Nanobody design against a bacterial acylphosphatase

The target was an acylphosphatase from Alphaproteobacteria, a small enzyme that hydrolyses acyl phosphates. The site comprised a helical face and the strand beside it.

Target sequence: MSDEKSVSVQITGRVQGVWYRGWTRAEAQKLGLRGWVRNERDGSVSAVLCGPAAQVDEMLRRMWQGPGGARVDTIETQPGAPVEDAGFEVRR

Starting nanobody (VHH) sequence: QVQLQESGGGLVQAGGSLRLSCAVSGISLSGYIMYWYRQAPGKQRELVAIINKNGGTWYADSAKGRFTISRDNTKNTVYLQMDNLKPEDTAVYYCNAGRGSLDYWGQGTQVTVSS

Structure prediction before any mutation:
Amino acid sequence: MSDEKSVSVQITGRVQGVWYRGWTRAEAQKLGLRGWVRNERDGSVSAVLCGPAAQVDEMLRRMWQGPGGARVDTIETQPGAPVEDAGFEVRR
Amino acid sequence: QVQLQESGGGLVQAGGSLRLSCAVSGISLSGYIMYWYRQAPGKQRELVAIINKNGGTWYADSAKGRFTISRDNTKNTVYLQMDNLKPEDTAVYYCNAGRGSLDYWGQGTQVTVSS
């Protein structure tokens, strides 16, 4: 029986203007996760990852590495509200 | 060939401390993000802590405030200091090295916390 979890994520570094959001959605879709990713005005990226705990953990592992143009300096996480809507979206 | 070898596990009373080590050969740690996972009996493996190449860290909620990941690139070794241990920390602990698609795992070390 898989455990479900929802995680609110804040990512800092060179993470805007480097395809980080599009890459994030693609990886999350491969893992079957629900949630979203968004650029923040302060230059960070925020996301919510919702799904089986093992897949959320794998997504966090990938997000530290990021796409080739990104440099991830920090990721902060906290429990998030469940996301019921299917799919993973890039938000404005 | 790449090898990751965990050590430092064992039996400890609740409230106690253990320091896990992950000795790495065949690669230089300086190019890798290092991870600790654990797997309790009957449960799926879960991510516990991350340390990136520049020393930035992340901890799962269950570990935050009690565990500290660190790396010593001159000894090619990663550590997990575990303080204030609880019975629910009982698991096999694995270290993992990642860079892009490269992915190396250790064999694990058993940690058992008795109440």
């Amino acid at each position: 029986m898989s455990d479900e979890k929802s995680v609110s994520v804040q990512i800092t570094g060179r993470v805007q203007g480097v395809w980080y959001r599009g890459w994030t959605r693609a990886e999350a879709q491969k893992l079957g996760l629900r949630g979203w990713v968004r650029n923040e005005r302060d230059g960070s990226v925020s996301a919510v990852l919702c799904g089986p705990a093992a897949q959320v953990d794998e997504m966090l592992r990938r997000m530290w590495q990021g796409p080739g143009g990104a440099r991830v300096d920090t990721i902060e996480t906290q429990p998030g509200a469940p996301v019921e809507d299917a799919g993973f979206e890039v938000r404005r | 060939q790449v090898q990751l070898q965990e050590s430092g596990g064992g039996l400890v009373q609740a409230g106690g401390s253990l320091r896990l080590s992950c000795a790495v050969s065949g690669i230089s740690l300086s190019g890798y993000i290092m991870y600790w996972y654990r797997q309790a009996p009957g449960k799926q493996r879960e991510l516990v802590a991350i340390i990136n190449k520049n020393g930035g860290t992340w901890y799962a909620d269950s570990a935050k405030g009690r565990f500290t990941i660190s790396r010593d690139n001159t000894k090619n070794t990663v550590y997990l200091q575990m303080d204030n241990l609880k019975p629910e920390d009982t698991a096999v602990y694995y270290c993992n090295a990642g860079r892009g698609s490269l992915d190396y795992w250790g064999q694990g070390t058993q940690v058992t916390v008795s109440s």

All structures and binding effects described here were computed rather than measured. Numbering runs sequentially along each chain and follows no antibody scheme.

In the starting model, binder residues I33, I50, N52 and W58 gathered around target W64, while binder Y35, N96 and D103 engaged target R61. Binder Y35 and the G100 backbone hydrogen-bonded to target Q65, and framework residues L47 and D61 lay against target D57 and P79, respectively. Each mutant was made from, and compared with, the parent sequence, meaning the best design up to that point. All changes were in the binder.

1. G100→R in CDR3 left predicted affinity about the same, and the parent sequence was retained. Both glycine and arginine hydrogen-bonded to target Q65 through their backbone. Such a bond requires no particular side chain, and the long arginine added no lasting contact of its own.

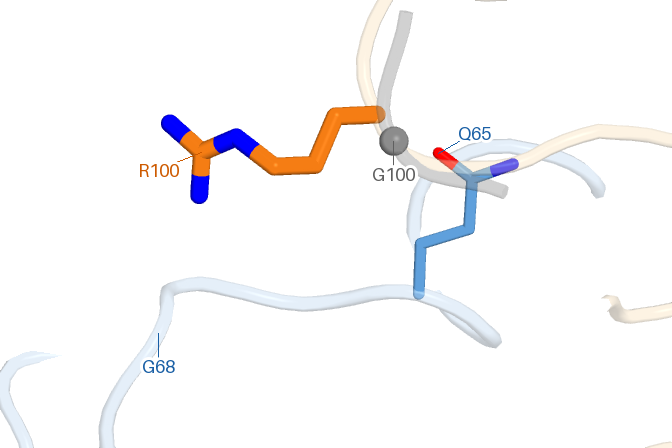
G100→R with target Q65 and G68; close-ups show the old side chain in gray, the new one in orange and target residues in blue. Each close-up shows one of several predicted models, with close polar atoms joined by dashes; the discussion ignores those that don't recur across predictions.

2. I33→N in CDR1 with L102→Y in CDR3 was expected to reduce affinity, and neither was kept. I33 had rested against target W64 and Q65, which asparagine only grazed, and binder Y35 lost its hydrogen bond to Q65. Position 102 gave up a marginal contact with target R61. Poorer nonpolar packing at 33 was a plausible cause, although the changes were not separated.

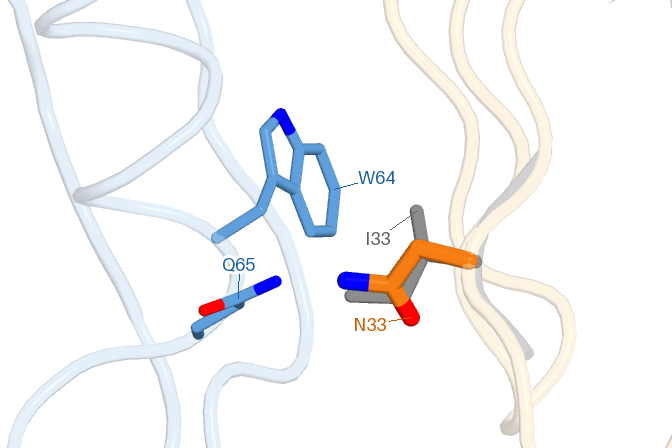
I33→N beside target W64 and Q65.

3. S28→T in CDR1 with T57→I in CDR2 was predicted to stabilize the complex, and this mutant became the parent sequence. Position 28 had no persistent target contact in either form, and position 57 merely brushed target W64 before and after. The contacts did not explain the gain.

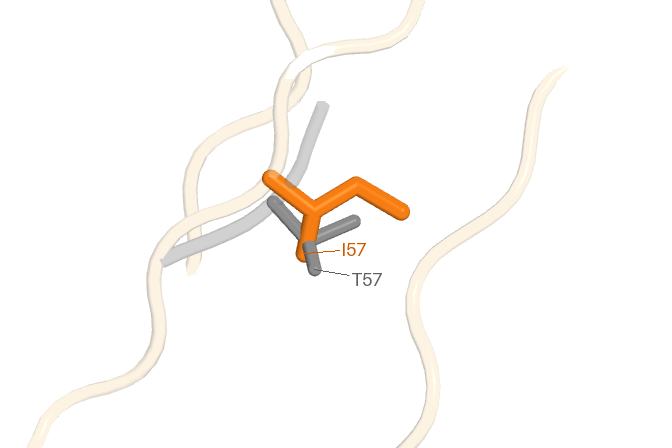
T57→I, with no target residue near enough to draw.

4. I50→G in CDR2 gave much lower predicted affinity and was discarded. Isoleucine had pressed against the indole of target W64, whereas the mutant could not be placed reliably on the target. Removing the side chain probably took away a hydrophobic support for that ring, and glycine may also have loosened the binder locally.

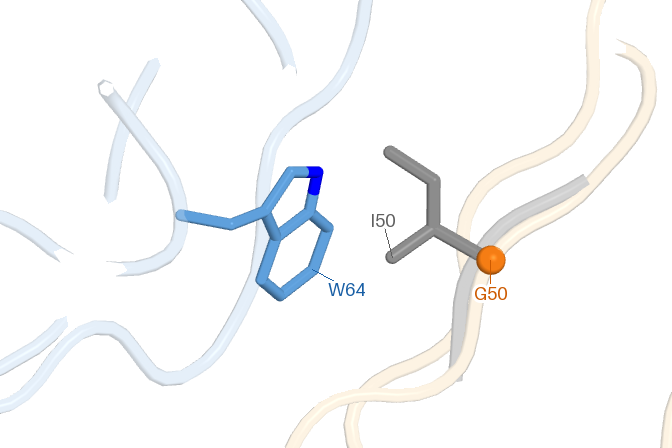
I50→G with target W64, the mutant overlaid on the parent's pose.

5. With N96→L in CDR3, the modelled interaction got weaker, so asparagine stayed. Its amide had hydrogen-bonded to target R61, while leucine hardly reached that residue. Leucine is similar in size but has no acceptor for a guanidinium group, which suggested that polarity mattered here.

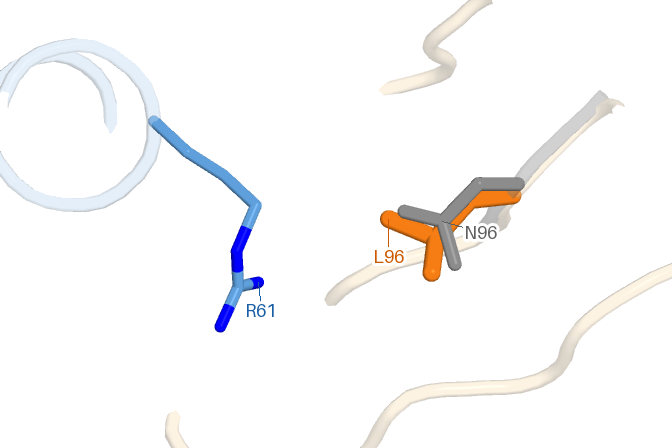
N96→L next to target R61.

6. G98→F in CDR3 was expected to enhance affinity and was carried forward. Glycine had only skimmed target R61 and Q65, but phenylalanine packed against R61 and R62. Binder framework residue Y37 also settled against R61, although binder Y35 lost its hydrogen bond to Q65. Arginine offers an aliphatic stem and a flat cationic head, both good partners for an aromatic ring, and the added packing apparently outweighed the lost bond.

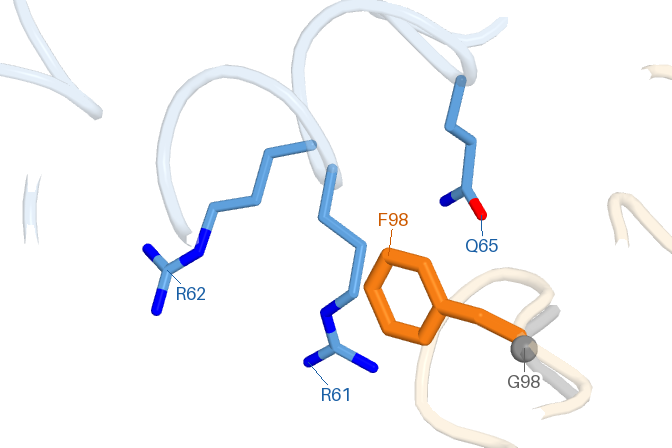
G98→F with target R61, R62 and Q65.

7. Y35→K in CDR1 was predicted to destabilize the complex severely and was rejected. Tyrosine had lain against target R61 and hydrogen-bonded to its backbone. No dependable arrangement emerged for the mutant, but replacing a ring with a flexible cation beside an arginine could both remove packing and introduce repulsion.

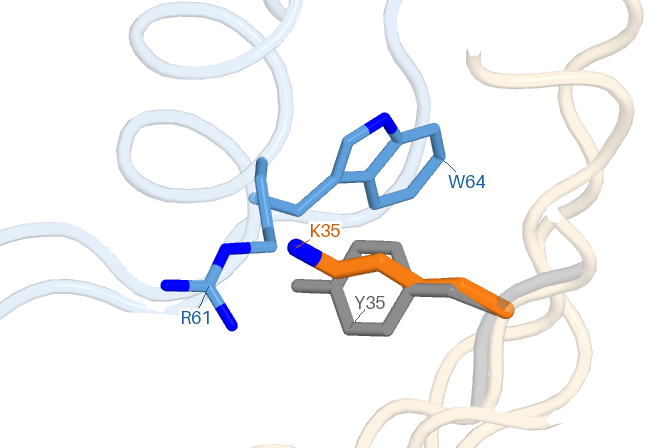
Y35→K with target R61 and W64, the mutant superimposed on the parent's pose.

8. After L29→I in CDR1, predicted affinity was essentially unchanged, and leucine was retained. Neither isomer made sustained contact with the target, consistent with a conservative change outside the interface.

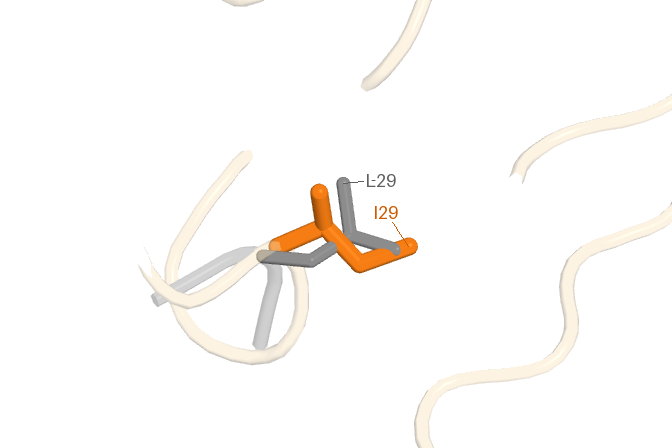
L29→I, with no target residue close enough to show.

9. N52→D in CDR2 with G100→N in CDR3 made the modelled interaction much weaker, and both were dropped. Aspartate still lay against target W64 but lacked the hydrogen bond that N52 made in the parent to the target V72 backbone. N100 kept the backbone bond to target Q65 and added another to that residue. Aspartate's side chain cannot donate to a backbone carbonyl, which offered one explanation, though a cost from replacing glycine could not be excluded.

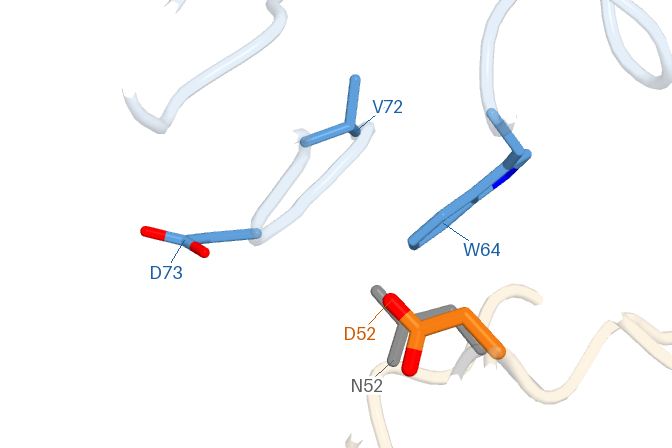
N52→D among target W64, V72 and D73.

10. N54→R in CDR2 with F98→I in CDR3 was expected to reduce affinity greatly, and the parent stood. N54 had scarcely met target R71 and D73. Arginine formed a salt bridge with D73 and a hydrogen bond to the target V72 backbone, but also packed against the like-charged R71. I98 kept contact with target R61 and lost R62. Repulsion, lost packing or both may have outweighed the new polar contacts.

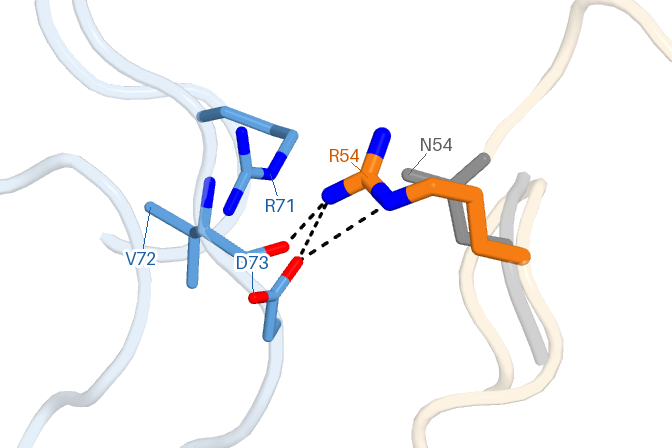
N54→R near target R71, V72 and D73.

11. Predicted affinity was far lower with F98→Q, which was not adopted. Packing against target R61 and R62 gave way to glancing contacts with R61 and Q65, and binder Y37 switched from packing against R61 to hydrogen-bonding with it. This single change isolated position 98 and implied that a flexible amide could not replace the broad aromatic surface.

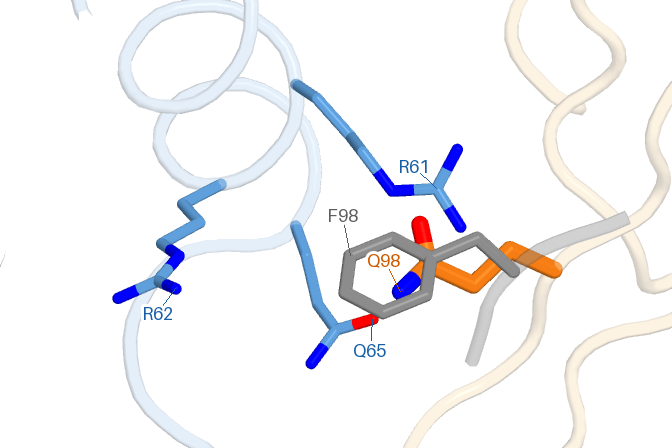
F98→Q alongside target R61, R62 and Q65.

12. G56→P in CDR2 with G100→A in CDR3 was predicted to destabilize the complex strongly, so both glycines remained. Proline packed against target W64 and D73, which glycine had only brushed, and alanine preserved the backbone bond to target Q65. These contacts did not account for the loss; restricted backbone geometry was one possibility.

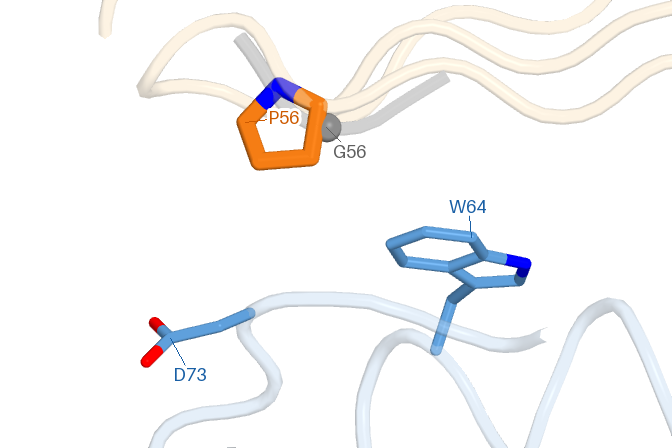
G56→P with target W64 and D73.

13. The modelled interaction got weaker with I57→L in CDR2 and F98→L in CDR3, and this mutant was set aside. L57 made only faint contact with target W64 and I75. L98 lay against target R61 and Q65 instead of R61 and R62, while binder L47 gained packing with target L60. Loss of the R62 contact again accompanied a decline, although position 57 might have contributed.

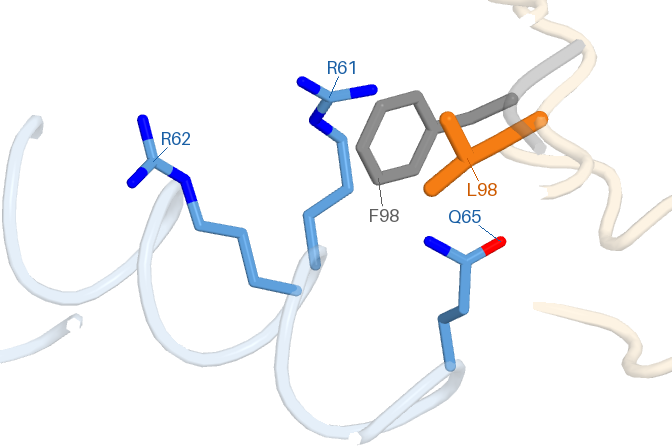
F98→L beside target R61, R62 and Q65.

14. I57→L with D103→N in CDR3 lowered predicted affinity sharply, and neither was kept. L57 again stayed peripheral. At 103, the salt bridge to target R61 became a hydrogen bond from a neutral amide, and elsewhere binder N54 gained a hydrogen bond to target D73. Losing the charge pair was a reasonable explanation, but D103→N was never examined alone.

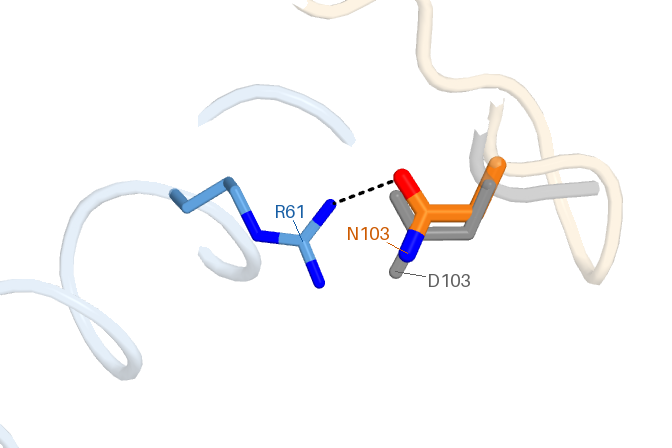
D103→N next to target R61.

15. G56→N with I57→V, both in CDR2, was expected to enhance affinity, and the pair entered the parent sequence. Where glycine had made only fleeting contacts, asparagine hydrogen-bonded to the target D73 backbone and packed against D73 and T74. Valine, like isoleucine, just grazed target W64. Closer engagement of the strand plausibly helped, though the gain belonged to the two changes together.

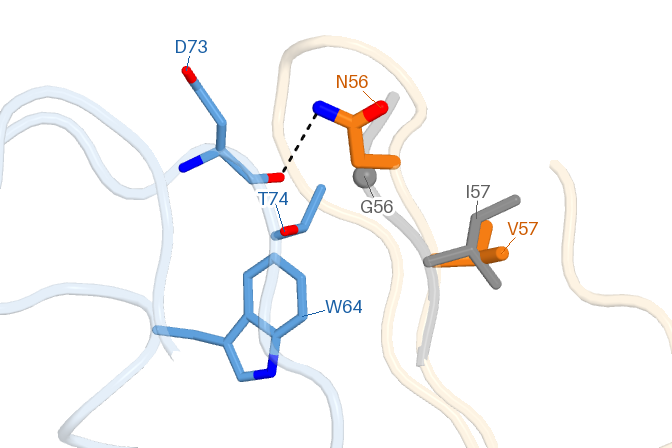
G56→N and I57→V with target W64, D73 and T74.

16. V57→T with F98→I gave a much weaker modelled interaction and was discarded. Position 57 kept its slight contact with target W64, while I98 reached target R61 but no longer R62. A shorter, branched side chain seemed unable to span both arginines, although the effect of threonine was not separated out.

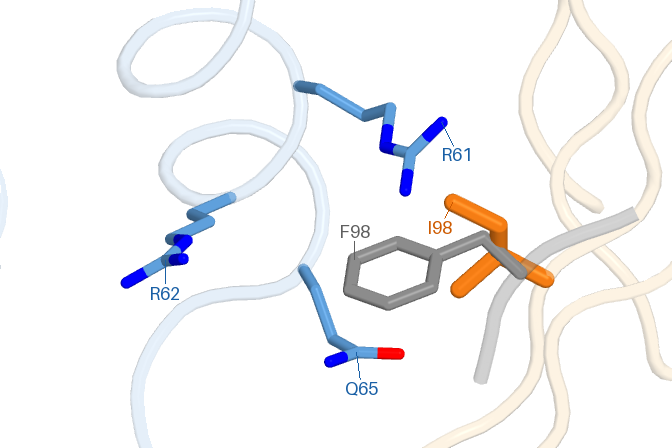
F98→I near target R61, R62 and Q65.

17. Y35→R with F98→L was predicted to destabilize the complex greatly, leaving the parent in place. Both aromatic residues had packed against target R61, and the mutant had no trustworthy bound geometry. As with lysine at 35, a positive charge near R61 may have been unfavorable, here combined with the loss of both rings.

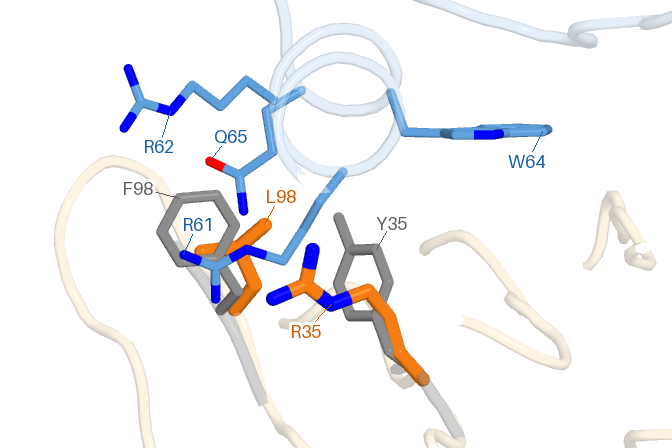
Y35→R and F98→L with target R61, R62, W64 and Q65, the mutant overlaid on the parent's pose.

18. F98→I with R99→F, both in CDR3, produced far lower predicted affinity and was rejected. I98 again held target R61 without R62. R99 had lightly touched target Q65, whereas F99 found no stable partner. Binder Y35 regained its hydrogen bond to Q65, but neither that bond nor a ring one position along appeared to substitute for F98.

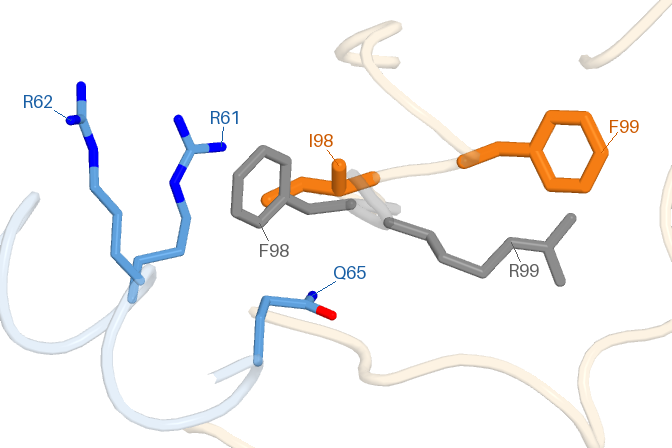
F98→I and R99→F with target R61, R62 and Q65.

The best design overall was mutant 15, which differed from the start by S28→T, G56→N, T57→V (by way of isoleucine) and G98→F. Its predicted affinity was much higher than that of the starting nanobody, and its interface was modelled with confidence.

Final sequence: QVQLQESGGGLVQAGGSLRLSCAVSGITLSGYIMYWYRQAPGKQRELVAIINKNGNVWYADSAKGRFTISRDNTKNTVYLQMDNLKPEDTAVYYCNAFRGSLDYWGQGTQVTVSS

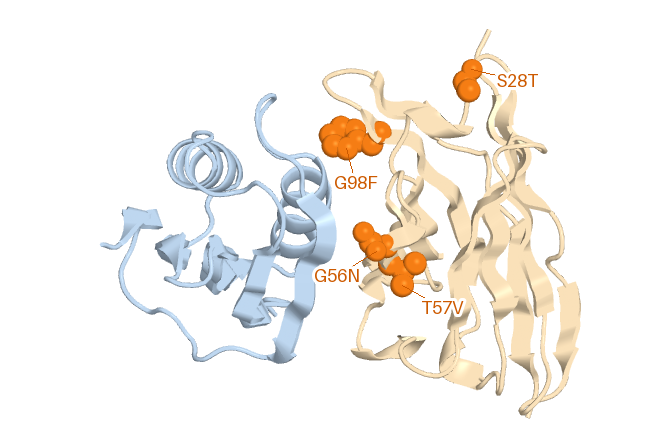
The whole final complex, with the target in pale blue, the binder in pale orange and side chains that differ from the start as orange spheres.

The predictions favored a binder that surrounded target R61 and W64. Around R61, they preferred aromatic side chains at binder 35 and 98, a hydrogen-bond acceptor at 96 and probably a negative charge at 103, with Y37 adding packing. Of the residues tried at 98, only phenylalanine also covered target R62. Around W64, they favored hydrophobic bulk at binder 50 and probably 33. Along the target strand, asparagines at binder 52 and 56 supplied bonds to the backbone, though the evidence for both came from paired changes. Binder W58 lay across target L60, W64 and T77, and binder L47 met target D57, but neither was varied.

The predictions argued against removing the side chain at binder 50, placing a cation at 35, making 96 nonpolar or replacing the ring at 98. Less certainly, they disfavored aspartate at 52, arginine at 54, proline at 56 and a neutral residue at 103. Extra contacts elsewhere did not rescue mutants that had lost the aromatic packing or charge pairing around the target arginines.